A methionine sits in a short loop between two helices of PrtN, a pyocin activator protein from a gammaproteobacterium. Its greasy side chain lies among acidic residues in the site contacted by an antibody Fv.

Target sequence: MSQTEILLHEMDTAEYLIKKYQSLHLSVSQLADVLHYKSAASLRTAISAETCPVPTFKIAGKRVADVRDVAEYLDQARATSRQRAAFP

Starting Fv: VH: QVQLQQSGAELVKPGASVKLSCTPSGFGLTKRPMQWVKQRPEQGLEWIGRINTKLGSIKYDPKFQGKATITADTSSNTAYLQLSSLTSEDTAVYYCASWKFDILKSEFTAYWGQGTTVTVSS VL: DIEMTQSPSSLGVSVGEKVTMSCKSSQNLFFEFLNKNLLAWYQQKPGQSPKLLIYWASTRDSGVPDRFTGTGSGTDFTLTISSVKAEDLAVYYCQQLFSEIKTFGAGTKLELK

Predicted complex (target, then binder):
């Protein structure tokens, strides 16, 4: 487990993302990195197919995700995974 | 104004269990983690564990595994510490605390409750 | 587990004297993402809860007097009180915030002569 992952219990995930990417929004490339897609192209395919788990929208012709929506997804995914681990 | 209000002193017998509560005002349990710390008379501070309700995550120091159970009820904004199979070694003041990194302000905040005294006597 | 070693265990001083106390960690506490040492100092007066004094090893919490100074990095940290007041009678604890288990030092008890 990375040092960042250990300390997310004491840090706000949205603030972590804002500091890491210096933005309130993530580009498709940045979102692909955060969600562990192989590439921006892979994520664009998922967005087109409506299988991307995070809402995206356009600002000035560029597709982005709101950091708060990304953080909420990441936090929910961690919470769900820990609930499943409680019963094998 | 942030305050962590803890439940009142407990006098209990060996072998029993006790459940202590901690209710923050000024923040919700979904926004900050809650820690529990033990301090035996004239002794230092021992970290027991932490609950993060947003992440659905609980961590204990191994020496308290099986002794302590940390839970929370977000609807009442209250965290709990249950201590089981009490012995004289469990006589202590128990603090709740909330420690958080405020990354954007480059700050650290630490709030502490007033402590709950648990006395285990025969 | 990160072990925290404080020294001395107790210290007798007179009002107006300078005091220093040591806190050493078994591991480096520097967190690169924040560019900070994840070390805090607390003051606990008799009968009271701990109070945060210093965080990031050297940053005073709001309202903490200038006479309290934290220094050090990595594994070696020092809390200095430049001119002790009677109200500084307390036990001082360091705490590492680097690992998931947030361990404290055993404390340094400050006593007035």
């Amino acid at each position: 487990m990375s040092q960042t992952e250990i300390l997310l219990h004491e840090m706000d995930t949205a603030e972590y993302l804002i500091k890491k990417y210096q933005s309130l929004h993530l580009s498709v490339s940045q979102l692909a990195d955060v969600l562990h897609y192989k590439s921006a192209a892979s994520l664009r395919t998922a967005i087109s197919a409506e299988t991307c788990p995070v809402p995206t929208f356009k600002i000035a012709g560029k597709r982005v995700a709101d950091v708060r929506d990304v953080a909420e997804y990441l936090d929910q995914a961690r919470a769900t995974s820990r609930q499943r681990a409680a019963f094998p | 104004q942030v305050q962590l209000q803890q439940s009142g002193a407990e006098l209990v017998k060996p072998g029993a269990s006790v459940k202590l509560s901690c209710t923050p005002s000024g923040f919700g349990l979904t926004k900050r983690p809650m820690q529990w710390v033990k301090q035996r008379p004239e002794q230092g501070l021992e970290w027991i564990g932490r609950i993060n309700t947003k992440l659905g995550s609980i961590k204990y120091d191994p020496k308290f595994q099986g002794k302590a159970t940390i839970t929370a009820d977000t609807s009442s904004n209250t965290a709990y510490l249950q201590l089981s199979s009490l012995t004289s070694e469990d006589t202590a003041v128990y603090y709740c605390a909330s420690w958080k990194f405020d990354i954007l302000k480059s700050e650290f905040t630490a709030y502490w409750g007033q402590g709950t005294t648990v006395t285990v006597s025969s | 587990d990160i072990e925290m070693t404080q020294s001395p265990s107790s210290l007798g001083v007179s009002v107006g004297e300078k005091v220093t106390m040591s806190c050493k960690s078994s591991q480096n506490l520097f967190f690169e993402f924040l560019n900070k040492n994840l070390l805090a100092w607390y003051q606990q007066k008799p009968g009271q809860s701990p109070k945060l004094l210093i965080y990031w090893a050297s940053t005073r919490d709001s309202g903490v007097p200038d006479r309290f100074t934290g220094t050090g990095s990595g594994t070696d940290f020092t809390l200095t009180i430049s001119s002790v007041k009677a109200e500084d009678l307390a036990v001082y604890y360091c705490q590492q915030l680097f690992s998931e288990i947030k361990t404290f030092g055993a404390g340094t008890k400050l006593e007035l002569k």

All structures and binding effects described here are computed, and none is measured. HC and LC mark the binder's heavy and light chains, each numbered sequentially, and residues without either label belong to the target. Each mutant is compared with the parent, the best design up to that point.

The first mutant combines HC Gly56Ala and HC Ile103Val. In CDR-H2, HC Gly56 grazes Ala79 and Arg82. In CDR-H3, HC Ile103 packs against Met11, Glu15, Tyr16 and Lys19. In this binder, the substitutions boost predicted binding, and the mutant becomes the parent. The alanine rests on Ala79, while the valine gives up Tyr16 but keeps a backbone hydrogen bond to Glu15. LC Phe31 now reaches Met11, and HC Arg50 hydrogen-bonds to His9. A snugger fit may explain the gain, though neither substitution is tested alone.

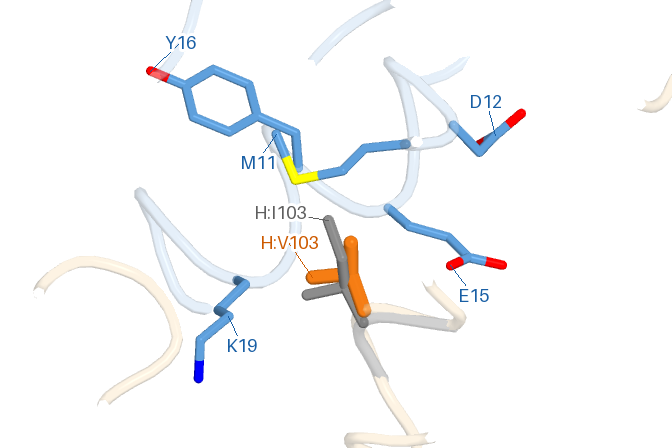
HC Ile103Val beside Met11, Glu15, Tyr16 and Lys19, with the old side chain gray, the new one orange and target residues blue. Dashes in these pictures mark polar contacts in a single prediction; the text counts only contacts that most of the models share.

Next come HC Lys54Tyr, HC Ser57Lys, LC Leu38Arg and LC Lys102Asn. HC Lys54 forms salt bridges with Asp12 and Asp75, as LC Lys102 does with Glu10. HC Ser57 hydrogen-bonds to His9 and lies against Arg82, and LC Leu38 brushes Leu7. The mutant is predicted to underperform the parent by a wide margin. No reliable binding geometry emerges, but removing lysines that pair with target acids, while adding one near Arg82, plausibly spoils the charge match.

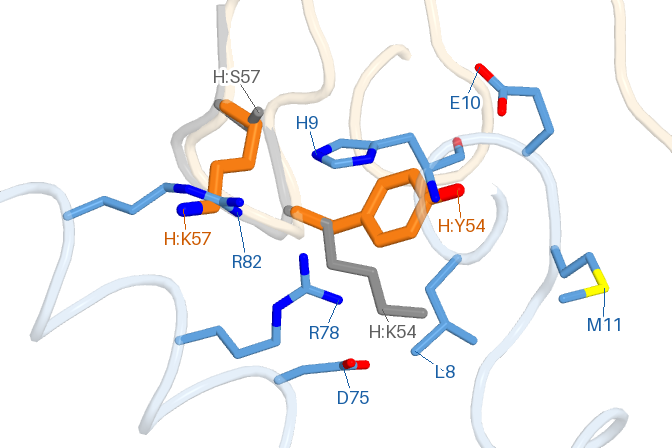
HC Lys54Tyr and HC Ser57Lys, overlaid on the parent's pose near His9, Asp75 and Arg82.

Another mutant carries HC Ala56Gly, HC Phe101His, LC Leu97Arg and LC Phe98Tyr. HC Ala56 contacts Ala79, and HC Phe101 lies across Leu7, Glu10 and Met11. In CDR-L3, LC Leu97 skims Leu7 and LC Phe98 rests on Gln3. The changes seem to hurt predicted binding badly. The histidine keeps a backbone hydrogen bond to Glu10 but loses the phenylalanine's packing, and the glycine withdraws from Ala79. A new salt bridge from LC Arg97 to Glu10 apparently cannot make up for the lost nonpolar contact.

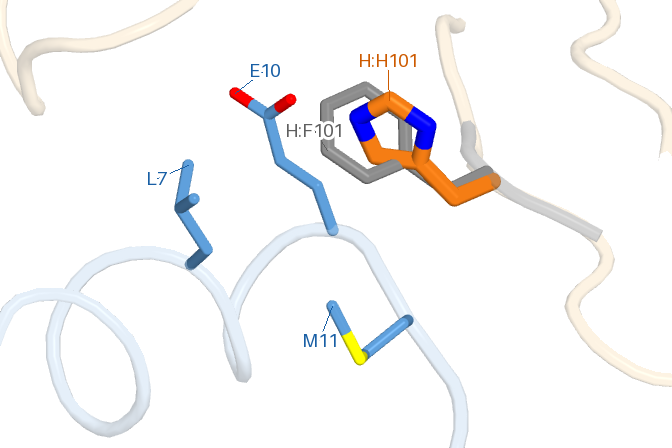
HC Phe101His with Leu7, Glu10 and Met11.

HC Asp102Leu removes a negative charge close to Glu15, and the accompanying LC Phe98Leu replaces a residue that packs and hydrogen-bonds with Gln3. With this pair, the modelled hold on the target is essentially unchanged, so the parent stays. HC Leu102 makes only slight contact with Glu15, and LC Leu98 keeps the packing without the hydrogen bond. Relief of charge repulsion may offset small losses, including the contact between LC Phe31 and Met11.

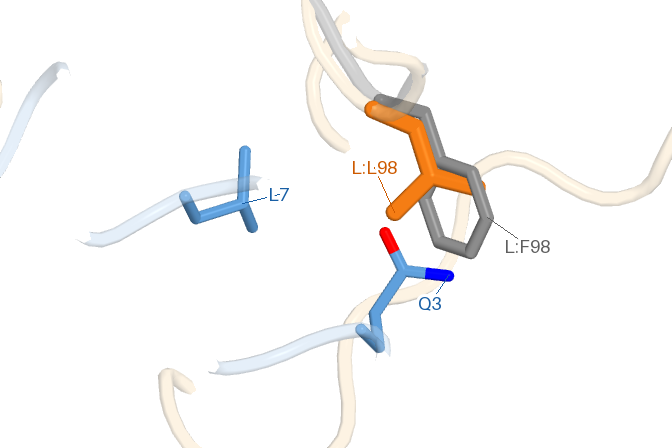
LC Phe98Leu with Gln3 and Leu7.

The set HC Trp99Asn, HC Phe101Lys, HC Leu104Asp and LC Phe31Leu alters both chains. HC Trp99 grazes Glu10, HC Phe101 covers Leu7, Glu10 and Met11, HC Leu104 meets Glu15 and Ile18, and LC Phe31 spans Gln3, Thr4, Leu7 and Met11. Edited this way, the binder is expected to bind far less strongly. Its placement becomes uncertain, perhaps because much hydrophobic surface disappears and an aspartate arrives beside Glu15.

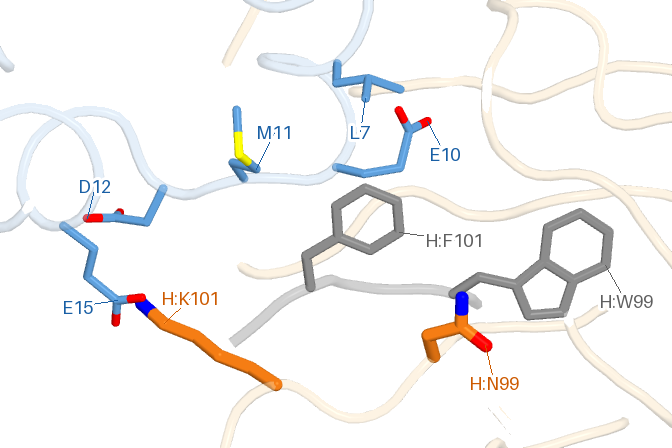
HC Phe101Lys and HC Trp99Asn, overlaid on the parent's pose near Leu7, Glu10 and Met11.

HC Val103Lys is paired with LC Leu34Tyr. The valine sits against Met11, Glu15 and Lys19, and the leucine, in CDR-L1, also touches Lys19. In this binder, the pair sharply reduces predicted binding. The model finds no dependable pose. The new lysine could in principle pair with Glu15, but it would also bring charge against Met11 and Lys19, and the tyrosine may crowd the same patch.

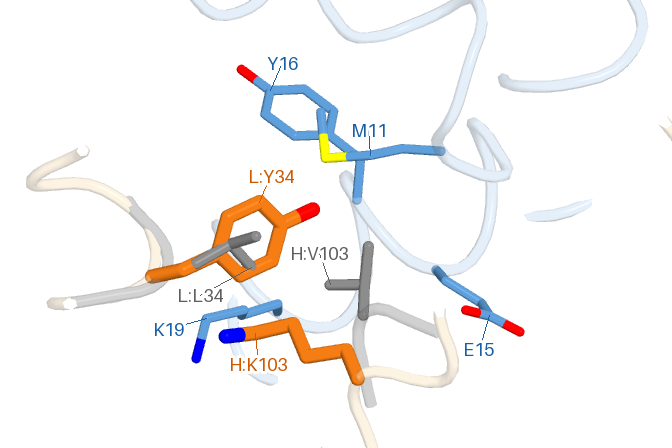
HC Val103Lys and LC Leu34Tyr, overlaid on the parent's pose near Met11, Glu15, Tyr16 and Lys19.

The next mutant contains HC Asn52Asp, HC Asp102Leu, HC Ser106Asn and HC Thr109Glu. HC Asn52 packs on His9 and hydrogen-bonds to its backbone, HC Asp102 lies near Glu15, and the other two make no lasting target contact. This set outperforms the parent in the predictions and takes its place. HC Asp52 hydrogen-bonds to His9, although HC Ser57 stops doing so. HC Leu104 gains a backbone hydrogen bond to Glu15, HC Leu55 packs on Leu8, and LC Phe33 reaches Met11. Removing the repulsion near Glu15 may contribute, but that substitution brought no net gain alongside LC Phe98Leu, so the credit stays with the group.

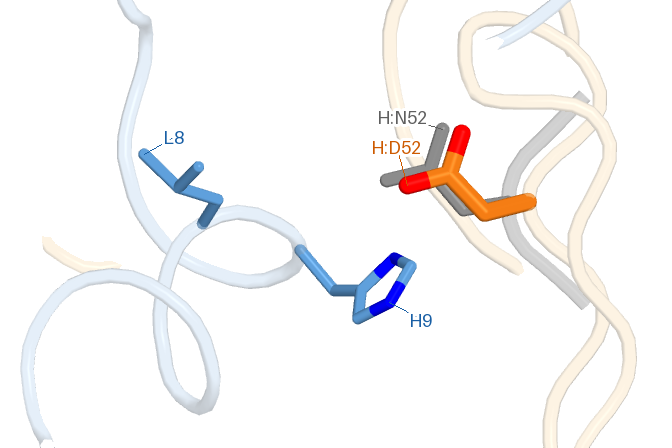
HC Asn52Asp with Leu8 and His9.

LC Leu38Arg and LC Glu100Asp alter marginal contacts, the leucine with Leu7 and the glutamate with Ile6 and His9. The changes seem to hurt modelled binding. Both new side chains remain peripheral, yet HC Phe101 loses Leu7, LC Phe33 loses Met11, and LC Phe98 loses its hydrogen bond to Gln3. A charge beside Leu7 may unsettle the neighboring aromatic rings.

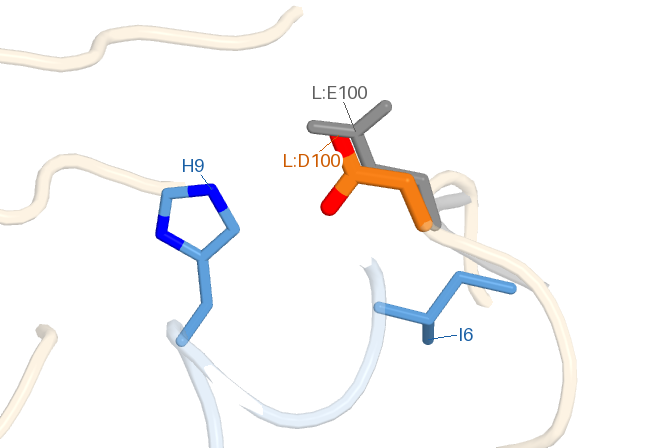
LC Glu100Asp with Ile6 and His9.

HC Ala56Leu enlarges the side chain on Ala79, while HC Lys100Arg changes one that only skirts Glu10. With these substitutions, the predicted grip is about the same, and the parent is retained. The leucine extends to Phe87 and the arginine brushes Glu10 and Asp12. This edge of the site seems to have room for bulk without clearly rewarding it.

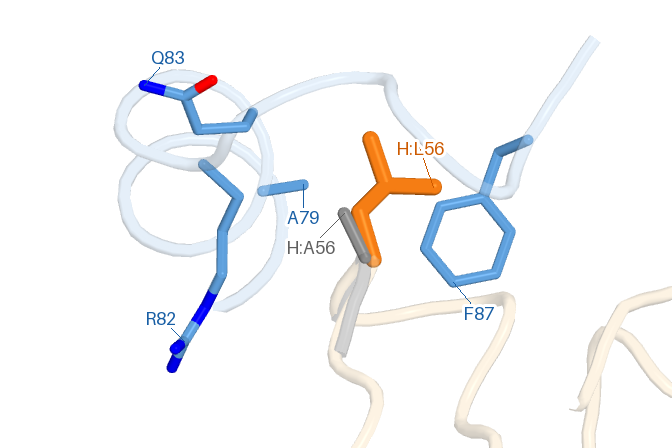
HC Ala56Leu with Ala79, Arg82, Gln83 and Phe87.

HC Leu102Ile and LC Leu38Gly replace leucines that lightly touch Glu15 and Leu7, respectively. So edited, the binder is expected to bind less strongly. The isoleucine behaves much like the leucine, but the glycine has no stable contact. LC Phe31 slips off Gln3 and Met11, and LC Phe33 also leaves Met11. Together with the earlier arginine mutant, this suggests that LC Leu38 supports the nearby rings.

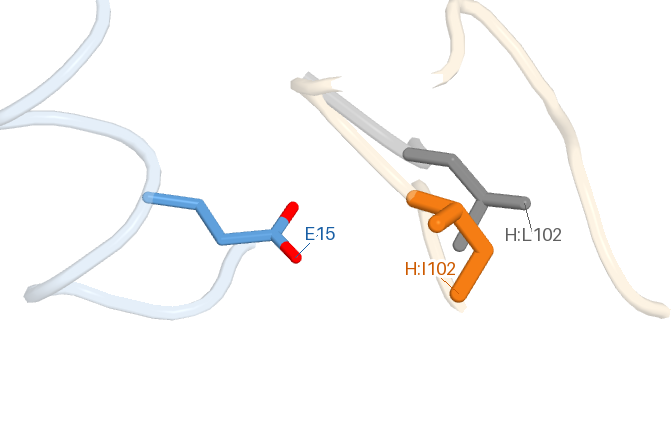
HC Leu102Ile with Glu15.

HC Phe101Arg and LC Phe98Asn exchange the ring on Leu7, Glu10 and Met11, and the ring on Gln3, for polar groups. In this binder, they greatly reduce computed binding. The arginine keeps the same packing partners and adds a salt bridge to Glu10, while the asparagine trades packing for another hydrogen bond to Gln3. Polar groups must shed water to bind, and these new bonds may not repay that cost.

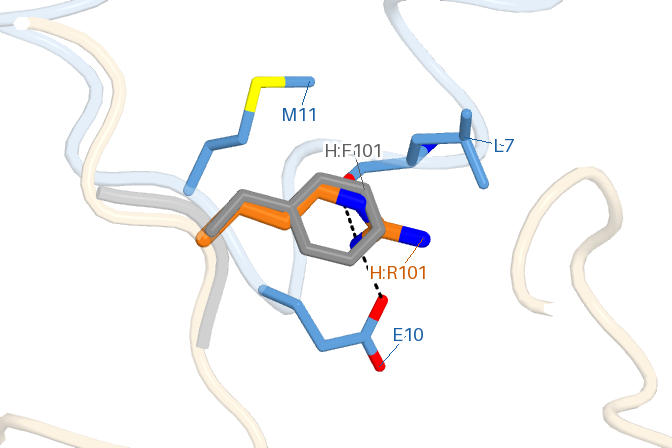
HC Phe101Arg with Leu7, Glu10 and Met11.

HC Phe101Leu changes the same ring over Leu7 and Met11, this time with LC Lys102Arg at the salt bridge to Glu10. The mutant is predicted to underperform the parent. The leucine retains the ring's partners, and the arginine keeps the bridge and hydrogen-bonds to the Ile6 backbone. However, LC Phe31 and LC Phe33 both lose Met11, hinting that the aromatic cluster depends on shape as well as hydrophobicity.

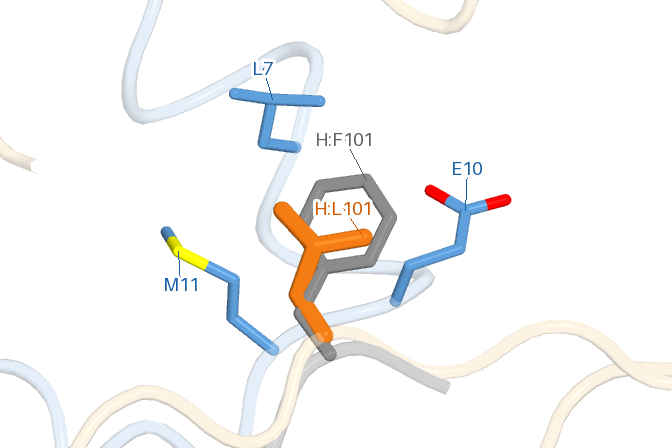
HC Phe101Leu with Leu7, Glu10 and Met11.

HC Phe101Tyr adds a hydroxyl to the ring on Leu7, Glu10 and Met11, and LC Leu34Arg replaces a leucine resting on Lys19. The changes seem to hurt severely in the model, which yields no trustworthy arrangement. The hydroxyl may be poorly accommodated, or the arginine may repel Lys19, and this pair cannot separate the two explanations.

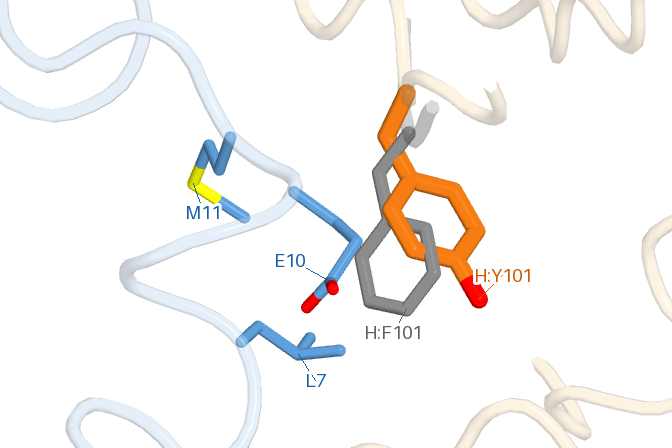
HC Phe101Tyr with Leu7, Glu10 and Met11.

HC Asp52Glu lengthens the side chain hydrogen-bonded to His9, and LC Phe98Trp enlarges the ring on Gln3. With these substitutions, the predicted hold loosens. The tryptophan preserves the Gln3 contacts, but the glutamate packs on His9 without the hydrogen bond, which HC Ser57 now supplies. HC Leu55 also loses Leu8. The longer acid may fit less well beside the histidine.

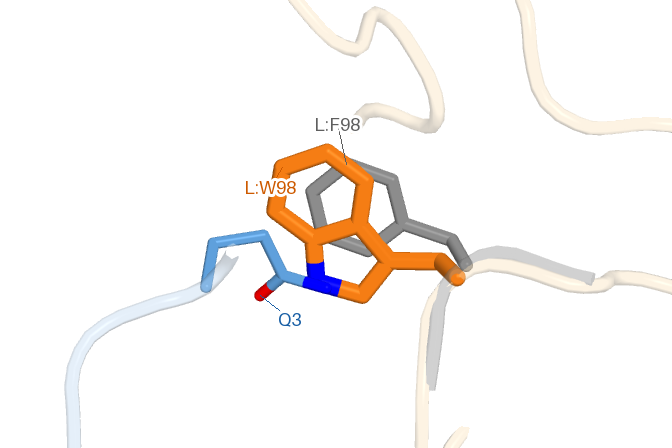
LC Phe98Trp with Gln3.

A further mutant combines HC Asp52Tyr, HC Leu55Ile, HC Leu104Glu and LC Phe33Tyr. HC Asp52 bonds to His9, and HC Leu55 packs on Leu8, His9 and Asp75. HC Leu104 lies against Glu15, Ile18 and Lys19, and LC Phe33 against Met11, Tyr16, Lys19 and Lys20. Thus altered, the binder is expected to bind far less strongly. No convincing complex results, so the cause is uncertain, but crowding at His9 and another acid beside Glu15 are plausible contributors.

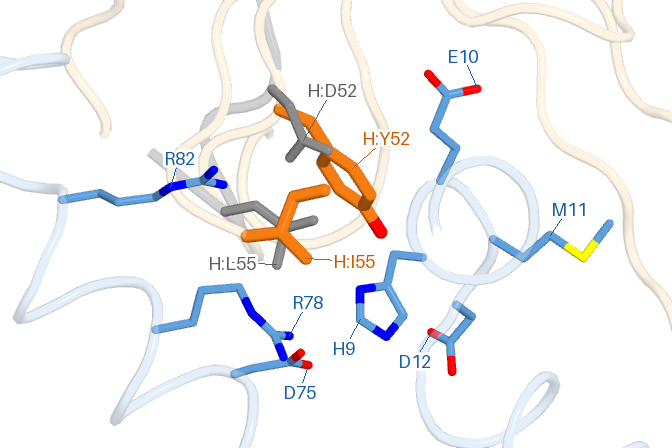
HC Leu55Ile and HC Asp52Tyr near His9, Asp75, Arg78 and Arg82.

The best design overall carries HC Asn52Asp, Gly56Ala, Asp102Leu, Ile103Val, Ser106Asn and Thr109Glu, with the light chain unchanged. It is predicted to bind far better than the starting Fv, through a confidently modelled interface.

Final Fv: VH: QVQLQQSGAELVKPGASVKLSCTPSGFGLTKRPMQWVKQRPEQGLEWIGRIDTKLASIKYDPKFQGKATITADTSSNTAYLQLSSLTSEDTAVYYCASWKFLVLKNEFEAYWGQGTTVTVSS VL: DIEMTQSPSSLGVSVGEKVTMSCKSSQNLFFEFLNKNLLAWYQQKPGQSPKLLIYWASTRDSGVPDRFTGTGSGTDFTLTISSVKAEDLAVYYCQQLFSEIKTFGAGTKLELK

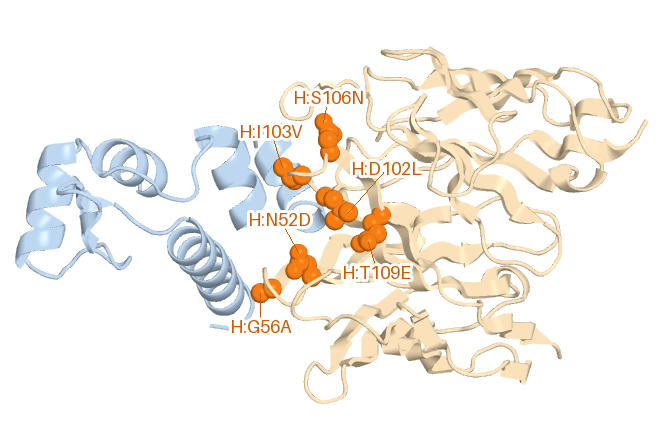
The final complex, with the target pale blue, the binder pale orange and side chains that differ from the start as orange spheres.

For this target, the predictions favor a nonpolar cover over Leu7 and Met11, supplied by HC Phe101, LC Phe31 and LC Phe33, and probably braced by LC Leu38. Every mutant replacing HC Phe101 fares worse, although each carries other substitutions too. Along the helix bearing Glu15, Ile18 and Lys19, the preference is for aliphatic side chains at HC 103, HC 104 and LC 34, with backbone hydrogen bonds to Glu15.

Around this core, the favored design offers His9 a short hydrogen-bonding partner at HC 52 and packs HC Leu55 against Leu8, HC Ala56 against Ala79 and LC Phe98 against Gln3. HC Lys54 pairs with Asp75, and LC Lys102 with Glu10. The predictions argue against acids near Glu15, positive charge near Lys19 or Arg82, extra bulk at HC 52, and trading hydrophobic packing for a new salt bridge.